# Design review: a minibinder against a streptococcal GBS Bsp-like repeat protein

The starting design was a 65-residue minibinder with three helices and a C-terminal loop, set against a GBS Bsp-like repeat-containing protein from Streptococcus. All structures and binding outcomes here were computed, and none was measured in an assay.

Target sequence: SDGSLQGVTGTTTKVEEPKYSVTGTIHIENKTSQGFDVLITNVSDSNGISRVKVPIWTENSGQDDIIWYDASKQNDGNYKVTVNISKHKNESGEYNIHLYYIEPNGKIRGVSGTKTIVVAPSSARESIPSQGVYTFKKEVEVKNSPTMTAKTEFTFARGERIRYDKVLDADHHQWISYVSYSGTRRYIPIATLTSEETPKPVQVTGTIHIENKTS

Starting binder sequence: QLTEEEAAKLADEVLASKGKKYSPEFYRAFIEYLVKKNAKDAEKAFSEFQKIADKSPNGGELDLQ

Here is the predicted structure of the unmutated complex.
């Protein structure tokens, strides 16, 4: 019926339920090669907040290193997490940071997410031929595999020279390698590797797929 | 003083007795070692030489003392 306005609509004075709202802004601060802080501002959930959870994992490992941090409430009402890469297999590279609120009834609410890049420590990669003669700038350890935890078989002194036939990157180091007269392949770390590119600012705009997983 | 020809003969005898094949570079380096050390006991010299060869890059000049 198209009856009078009073008969059809009744009074529309706001018997609407209050709209649900949730806010939270992620800021990455104090970033170094060793870690970063996650500061969360504008924290609000109209259903209330029991806990603030921040799952963090490295992109390179998928979610196999995910940690659900409990954010600490600050005096100003903001929340903070301090991340050390030692908890994430000491990986550099891209980190995923998501924000969740646990409501008083136990319901878990996804709020937002972002990414940041942890750049490996600076080091002097050497520009040397793929094979040639290398003169050691300091005492160096000689190993049978290109890992820093490998047993040191012997050392060469500063100023000694060796012919090498291979240069490789492994275990965050630049290595030179040679085959001994007895046929054993030797490996020598000569530099700690660093990123060659300036990291781009990482701001996540648009939709982030939030996976609610717990270990 | 041990000549290069004499050292080569000693090296042939010692290396043949070991039951394995050695690279031409290993062979040449051992001859040079024998000459430089004037090593009359080639078996003892071989034992000493192996310790050096295990550390030294193949195809280069050995740092002989």
């Amino acid at each position: 019926s198209d009856g009078s306005l009073q008969g059809v609509t009744g009074t529309t004075t706001k018997v609407e339920e209050p709209k649900y709202s949730v806010t939270g802004t992620i800021h990455i601060e104090n970033k170094t090669s060793q870690g970063f802080d996650v500061l969360i501002t504008n924290v609000s959930d109209s259903n209330g907040i029991s806990r603030v959870k921040v799952p963090i994992w490295t992109e390179n490992s998928g979610q196999d290193d995910i940690i659900w941090y409990d954010a600490s409430k600050q005096n100003d009402g903001n929340y903070k997490v301090t991340v050390n890469i030692s908890k994430h297999k000491n990986e550099s590279g891209e980190y995923n940071i998501h924000l969740y609120y646990i409501e008083p009834n136990g319901k878990i609410r996804g709020v937002s997410g972002t990414k940041t890049i942890v750049v490996a420590p600076s080091s002097a990669r050497e520009s040397i031929p793929s094979q040639g003669v290398y003169t050691f700038k300091k005492e160096v350890e000689v190993k049978n595999s290109p890992t820093m935890t490998a047993k040191t078989e012997f050392t060469f002194a500063r100023g000694e020279r060796i012919r090498y036939d291979k240069v490789l990157d492994a275990d965050h180091h630049q290595w030179i390698s040679y085959v001994s007269y007895s046929g054993t392949r030797r490996y020598i770390p000569i530099a700690t590797l660093t990123s060659e590119e300036t990291p781009k600012p990482v701001q996540v705009t648009g939709t982030i797929h939030i996976e609610n997983k717990t270990s | 003083q041990l000549t290069e020809e004499e050292a080569a003969k000693l090296a042939d005898e010692v290396l043949a007795s070991k039951g394995k094949k050695y690279s031409p570079e290993f062979y040449r380096a051992f001859i040079e070692y024998l000459v430089k050390k004037n090593a009359k006991d080639a078996e003892k010299a071989f034992s000493e030489f192996q310790k050096i060869a295990d550390k030294s890059p193949n195809g280069g000049e050995l740092d002989l003392q």

The end of helix 3 and the following loop lay against the target's strands and its Tyr181–Ser182 loop. Binder Ala53, Ser56 and Asn58 made backbone-to-backbone hydrogen bonds along target residues 179–182. Binder Asp54 formed a salt bridge with target Arg186, Lys55 rested on target Phe154, and Pro57 lay against target Ile162, Arg163 and Tyr178. Binder Glu25, Phe26 and Ala29 in helix 2, with Leu62 in the loop, gathered around target Tyr181.

Below, residues numbered up to 65 are the binder's and higher numbers are the target's. Each round mutated the template, meaning the best design up to that point.

## Round 1: Ser56Gln + Asn58Ala + Leu62Ile

All three original loop residues touched target Tyr181, and the backbones of Ser56 and Asn58 paired with Tyr181 and Val179, respectively. In predicted binding, the mutations made the binder superior to the starting design, and the variant became the template.

The backbone pairing survived, Ile62 stayed against Tyr181, and the backbones of Pro57 and Ala58 gained hydrogen bonds to target Arg163. A smaller residue at 58 may have let the loop settle, although no mutation was tested alone.

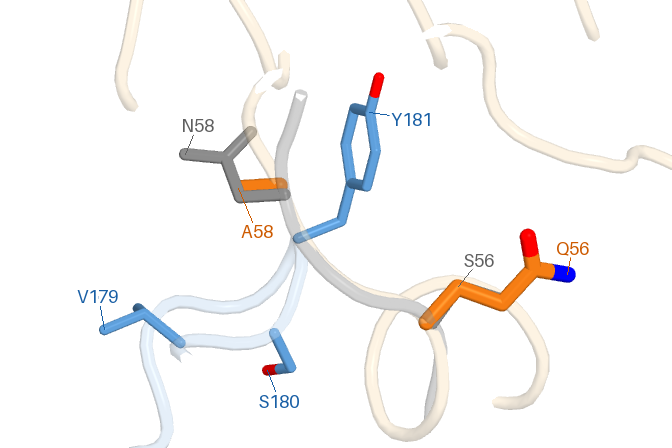
Asn58Ala and Ser56Gln beside target Val179, Ser180 and Tyr181, with old side chains gray, new ones orange and target residues blue. The close-ups each come from a single predicted structure, whose polar contacts are dashed; the text goes by what most predictions agree on, which may be fewer bonds.

## Round 2: Ala58Leu

Ala58 touched target Tyr181 and hydrogen-bonded through its backbone to Arg163 and Val179. With leucine there, interaction with the target was predicted to be disfavoured, so alanine stayed.

Leucine added packing against Val179, but positions 57 and 58 both lost their bonds to Arg163. Its bulk probably disturbed the loop at a cost the extra nonpolar contact could not repay.

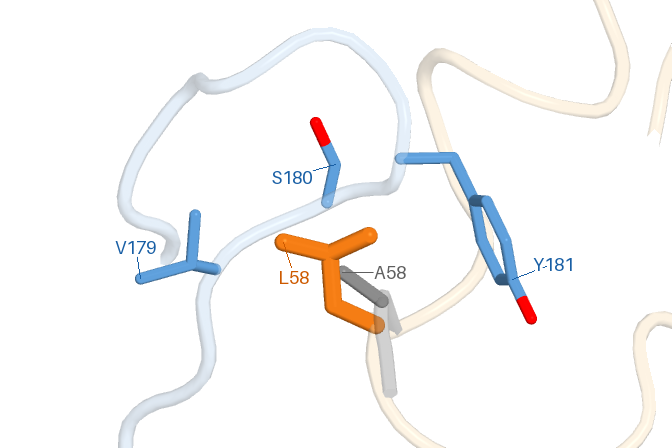
Ala58Leu beside target Val179, Ser180 and Tyr181.

## Round 3: Lys55Ile + Gly60Glu + Glu61Trp

Lys55, ending helix 3, touched target Phe154 and bonded through its backbone to Tyr178. In the loop, Gly60's backbone bonded to target Tyr181, while Glu61 only grazed the surface. The mutations rendered the binder less potent in the prediction and were dropped.

Ile55 reached Phe156 as well, but Glu60 lost the Tyr181 bond, Trp61 found little to touch, and the loop's bonds to Arg163 disappeared. Replacing a flexible glycine may have strained the loop.

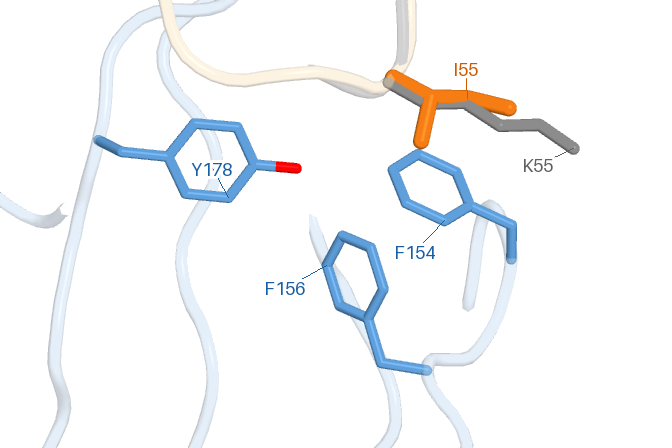
Lys55Ile beside target Phe154, Phe156 and Tyr178.

## Round 4: Glu25Phe + Lys55Leu + Gln56Ala

Glu25 leaned on target Tyr181, Gln56 paired with that residue's backbone, and Lys55 contacted Phe154 and Tyr178. Relative to the template, computed affinity was sharply lowered, and the set was discarded.

The variant could not be placed reliably on the target, so no contacts were available to explain the loss.

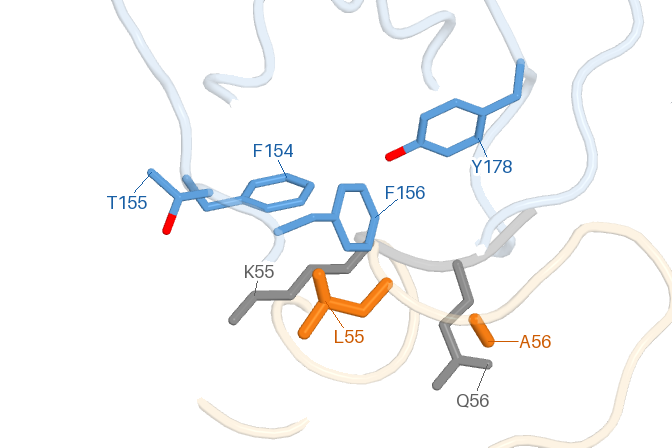
Lys55Leu and Gln56Ala with target Phe154, Thr155, Phe156 and Tyr178.

## Round 5: Ala53Leu + Asp54Asn + Pro57Leu

In helix 3, Ala53 paired with the backbone of target Tyr181 and Ser182, and Asp54 hydrogen-bonded to Ser182 and Arg186. Loop residue Pro57 lay against Ile162, Arg163 and Tyr178. Predicted binding trailed far behind that of the template, which was retained.

No dependable pose emerged. Added bulk, a lost negative charge or the loss of proline's rigidity could each have unsettled this segment.

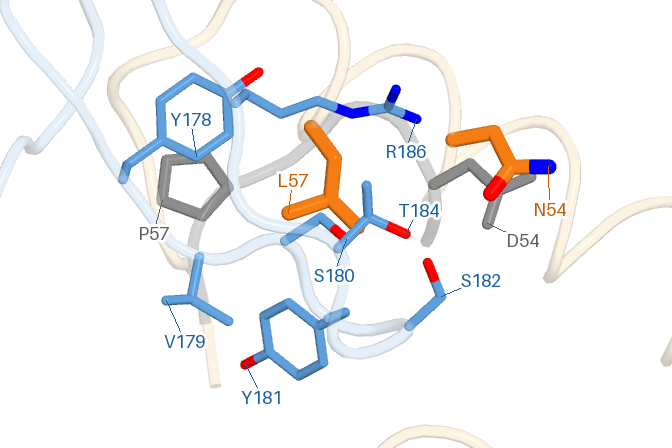
Pro57Leu and Asp54Asn, laid onto the template's pose, with target Tyr178 through Ser182, Thr184 and Arg186.

## Round 6: Ala53Leu + Ala58Asn + Ile62Glu

Ala53 and Ala58 supplied backbone pairing with the target, and Ile62 rested on its Tyr181. Modelled affinity decreased greatly, leaving the template unchanged.

The binding geometry was again uncertain. Ala53Leu was shared with the previous round, which cast suspicion on bulk at 53 without isolating it.

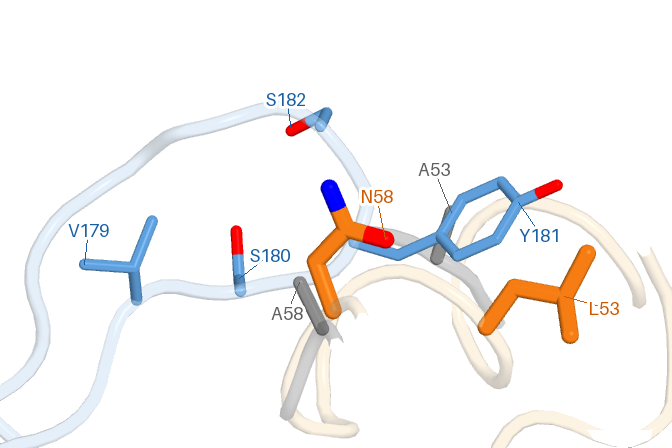
Ala58Asn and Ala53Leu with target Val179, Ser180, Tyr181 and Ser182.

## Round 7: Tyr27Arg

Tyr27, in helix 2, had no consistent contact with the target. Arginine made the binder superior in predicted binding and was carried forward.

Arg27 made no lasting contact either, so the effect was presumably indirect. Asp54 gained packing against target Phe154 and a backbone bond to Tyr178, and Lys55 bonded to the backbone of Thr155. Contacts from Glu25 to Tyr181, Ala53 to Ser182 and Asp54's backbone to Arg186 were lost, suggesting that the binder had reseated itself.

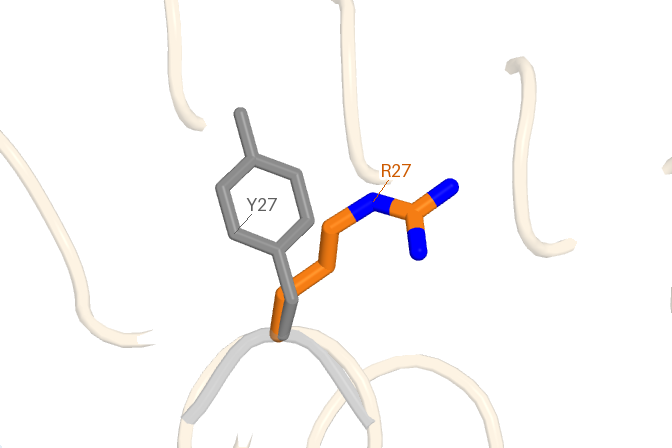
Tyr27Arg, with the earlier binder laid onto the variant's pose and no target residue near enough to draw.

## Round 8: Ser47Lys

Ser47 sat in helix 3 without engaging the target. Under this mutation, the computed interaction was essentially unaffected, and serine was kept.

Lysine found no partner either, which probably explained why the added charge mattered little.

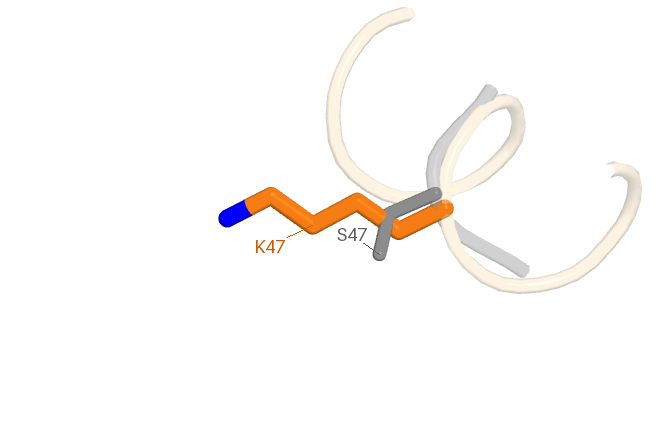
Ser47Lys, with no target residue close enough to show.

## Round 9: Lys55Tyr

Lys55 now lay across target Phe154 and Phe156, bonded to the Thr155 backbone and formed a salt bridge with Glu160. Tyrosine rendered the binder far less potent in the prediction and was rejected.

There was no trustworthy pose to inspect, but this single mutation showed that the position mattered. A rigid, neutral ring probably could not replace a flexible chain with a positive tip.

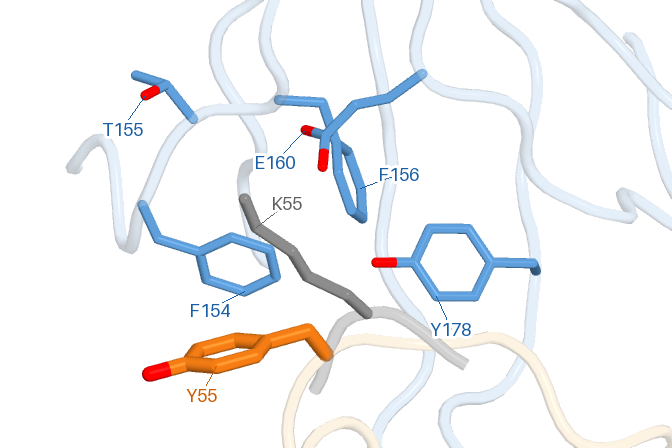
Lys55Tyr with target Phe154, Thr155, Phe156, Glu160 and Tyr178.

## Round 10: Ala29Gly + Gln50Met + Lys55Arg

Ala29 touched target Tyr181, Gln50 in helix 3 had no stable partner, and Lys55 engaged Phe154, Thr155, Phe156 and Glu160. Predicted affinity was raised, and all three mutations entered the template.

Arg55 kept lysine's contacts, and Met50 settled against target Ser182. Gly29 hardly reached Tyr181, but Phe49 and Ala53 now packed against it, and Glu25's backbone bonded to it. Removing a methyl group may have let the tyrosine sit deeper, though the credit could not be divided.

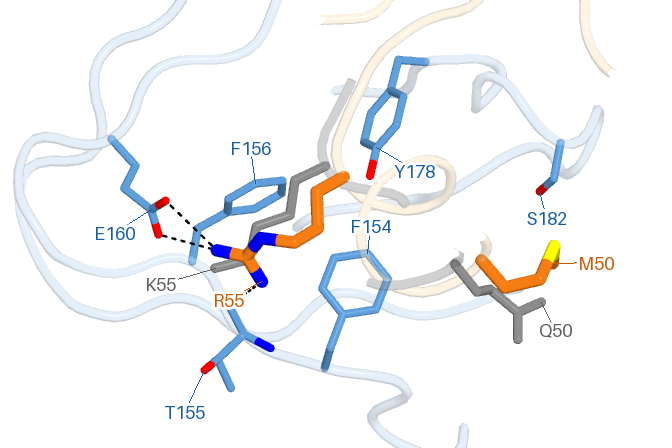
Lys55Arg and Gln50Met with target Phe154, Thr155, Phe156, Glu160, Tyr178 and Ser182.

## Round 11: Glu13Ala + Lys18Leu + Ser47Lys

Glu13 and Lys18 in helix 1, like Ser47, lacked regular target contacts. The variant's modelled binding resembled that of the template, and it was not adopted.

The replacements also stayed out of the interface. Pro57 picked up contact with target Ile162, to no evident benefit.

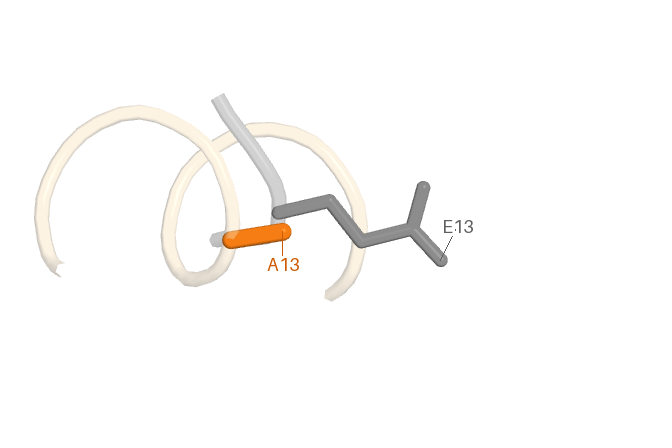
Glu13Ala, with no target residue within drawing range.

## Round 12: Ser17Thr

Ser17, also in helix 1, had no persistent target partner. Computed affinity roughly matched that of the template, which stayed in place.

Thr17 was similarly uninvolved. A hydrogen bond appeared between binder Lys20 and the backbone of target Ser182, but apparently added little.

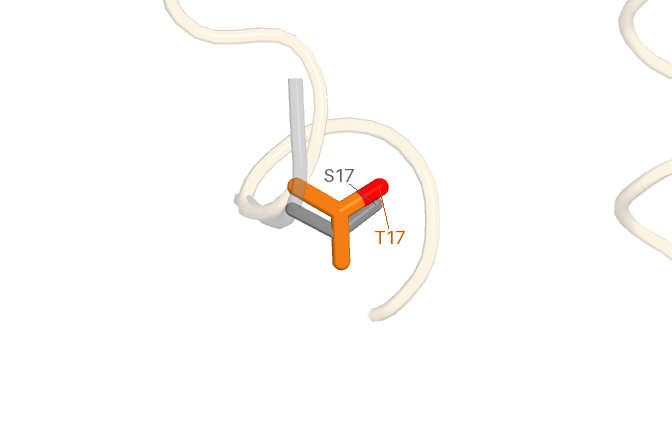
Ser17Thr, with no target residue near enough to appear.

## Round 13: Arg55Lys + Ala58Asn + Ile62Leu

Arg55 reached across the target's phenylalanines to Glu160, Ala58 bonded to Arg163 and Val179, and Ile62 touched Tyr181. Restoring the starting residues made the binder inferior in predicted binding, so the template stood.

Lys55 lacked the Thr155, Phe156 and Glu160 contacts, and Asn58 lacked the Arg163 bond, while Leu62 still touched Tyr181. Because lysine had made those contacts in an earlier template, the loss may have reflected the altered loop as much as position 55.

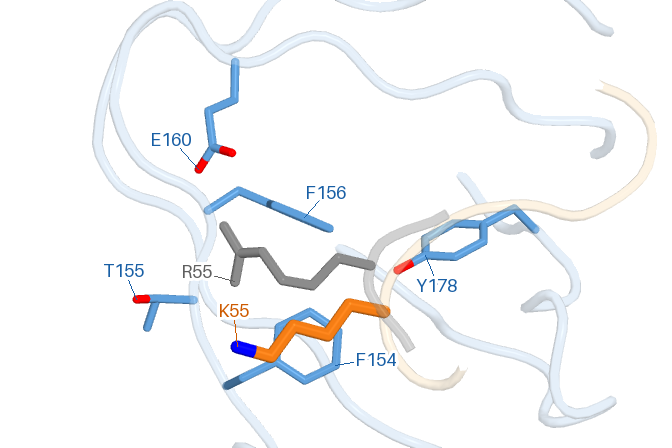
Arg55Lys with target Phe154, Thr155, Phe156, Glu160 and Tyr178.

## Round 14: Arg55Val

Arg55 combined packing against target Phe154 and Phe156 with polar bonds to Thr155 and Glu160. With valine, interaction was predicted to be strongly disfavoured, and arginine remained.

Valine touched both rings but lost the Thr155 bond and the salt bridge, and the binder shifted, giving up helix 2 contacts with Tyr181 and Ser182. Nonpolar contact alone seemed insufficient here, and a β-branched residue may also have suited the helix poorly.

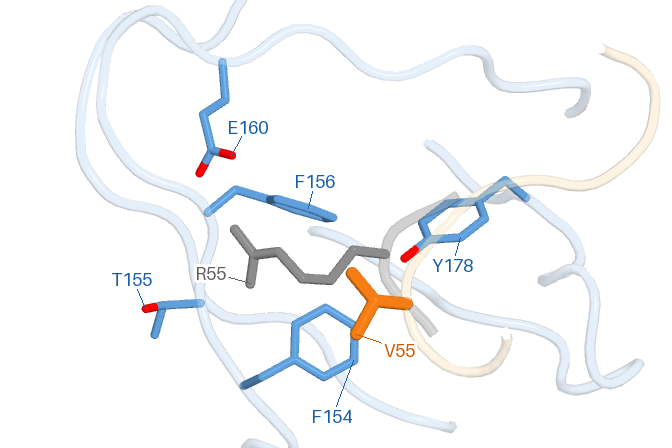
Arg55Val with target Phe154, Thr155, Phe156, Glu160 and Tyr178.

## Round 15: Gly19Pro + Arg28Lys + Glu32Arg

Gly19, in the loop after helix 1, and Arg28 and Glu32, in helix 2, made no sustained target contact. The mutations left the binder about equally potent in the prediction and were not kept.

None of the new residues engaged the target. Elsewhere, bonds gained to target Ser182 and Arg186 may have offset Asp54's lost contacts with Phe154 and Tyr178.

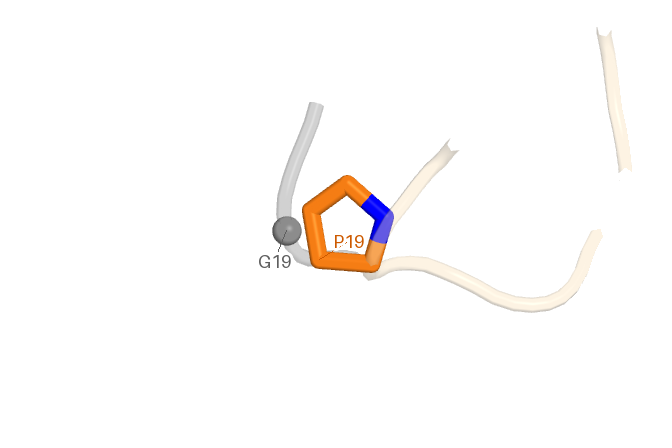
Gly19Pro, with no target residue close enough to draw.

## Round 16: Gly29Val + Met50Val + Gln56Tyr

Gly29 skimmed target Tyr181, Met50 rested on Ser182, and Gln56 paired with the Tyr181 backbone. Expected affinity was greatly lowered, and the template was retained.

Tyr56 added packing against Phe156 and Ile162, but Val50 lost Ser182, and Tyr181 lost both Phe49 and the bond from Glu25's backbone. Undoing contacts gained in round 10 probably outweighed the new aromatic packing.

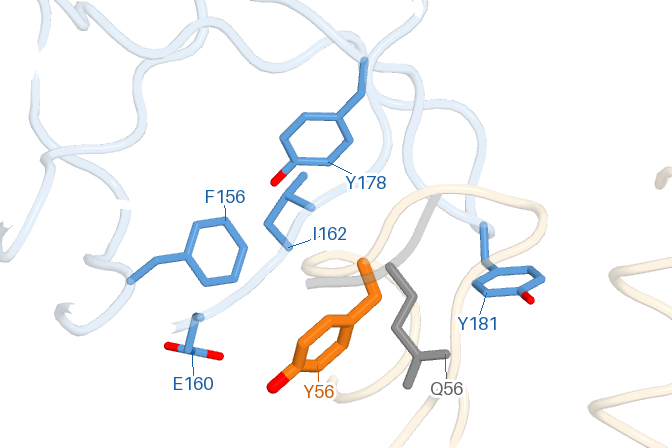
Gln56Tyr with target Phe156, Glu160, Ile162, Tyr178 and Tyr181.

## Round 17: Asp54Trp + Gln56Thr + Gly60Asn

Asp54 touched target Phe154, hydrogen-bonded to Tyr178 and Ser182, and formed a salt bridge with Arg186. Gln56 paired with Tyr181, while Gly60 made only glancing contact. Predicted binding fell far short of the template's, and the set was dropped.

The binder took a different pose, with Trp54 disengaged, Thr56 touching Tyr181 without backbone pairing, and Asn60 still peripheral. Losing aspartate's polar network was a plausible cause, though not an isolated one.

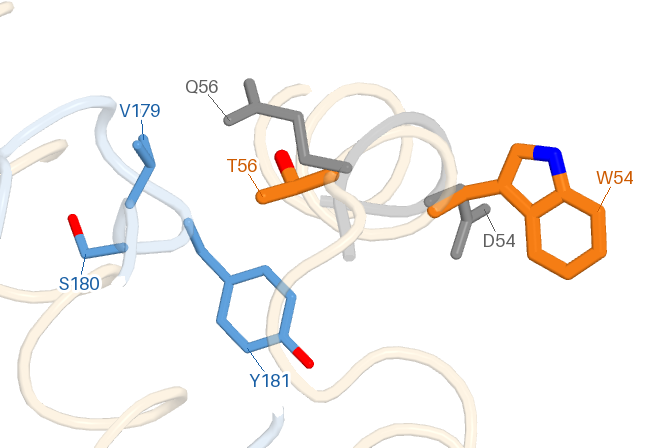
Gln56Thr and Asp54Trp near target Val179, Ser180 and Tyr181, with the earlier binder laid onto the variant's pose.

## Round 18: Ala53Gln + Gln56Phe + Ile62Leu

All three template residues met target Tyr181: Gln56 by backbone pairing, Ile62 by packing and Ala53 by both. Computed affinity decreased steeply, and the mutations were not kept.

Phe56 reached Phe156 and Asp54 gained hydrogen bonds, but Gln53 lost its backbone pairing, and Leu62 and Phe49 came away from Tyr181. The larger side chains may have loosened the fit around that tyrosine.

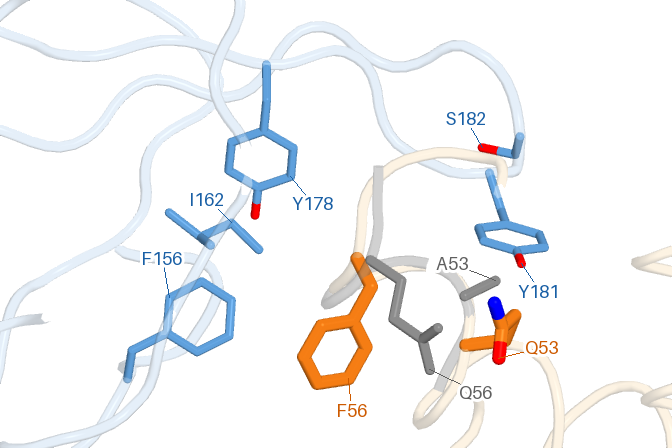
Gln56Phe and Ala53Gln with target Phe156, Ile162, Tyr178, Tyr181 and Ser182.

## The resulting design

The best design came from round 10 and was predicted to bind far better than the start, with a confidently modelled interface. It carried Tyr27Arg + Ala29Gly + Gln50Met + Lys55Arg + Ser56Gln + Asn58Ala + Leu62Ile.

Final binder sequence: QLTEEEAAKLADEVLASKGKKYSPEFRRGFIEYLVKKNAKDAEKAFSEFMKIADRQPAGGEIDLQ

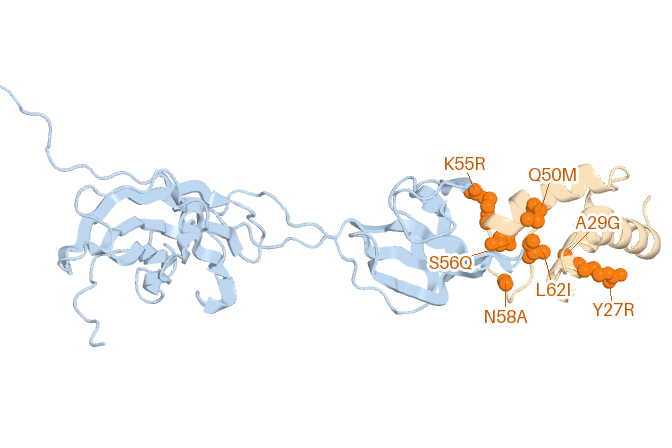
The whole final complex, with the target pale blue, the binder pale orange and side chains that differ from the start as orange spheres.

## What this target wants from a binder

The predictions favoured an interface carried by binder positions 53–58, with backbone hydrogen bonds to target Val179, Tyr181 and Arg163. Position 55 called for a long, positive side chain, arginine or lysine, that could cross target Phe154 and Phe156 and reach Thr155 and Glu160. Position 58 was best kept small. Alanine at 53, aspartate at 54 facing target Ser182 and Arg186, glutamine at 56 and proline at 57 were also favoured, though only on evidence from combined mutations.

Around target Tyr181 and Ser182, the preferred arrangement used nonpolar Phe26, Phe49, Met50 and Ile62, together with Glu25 and a glycine at 29. Arg27 appeared to help indirectly, whereas the other variants confined to positions outside the interface changed little.

The predictions argued against valine or tyrosine at 55 and leucine at 58, and more tentatively against bulk at 53 or 54 and aromatic rings at 56. Extra hydrophobic contact repeatedly failed to compensate when backbone hydrogen bonds or the close fit around target Tyr181 were lost.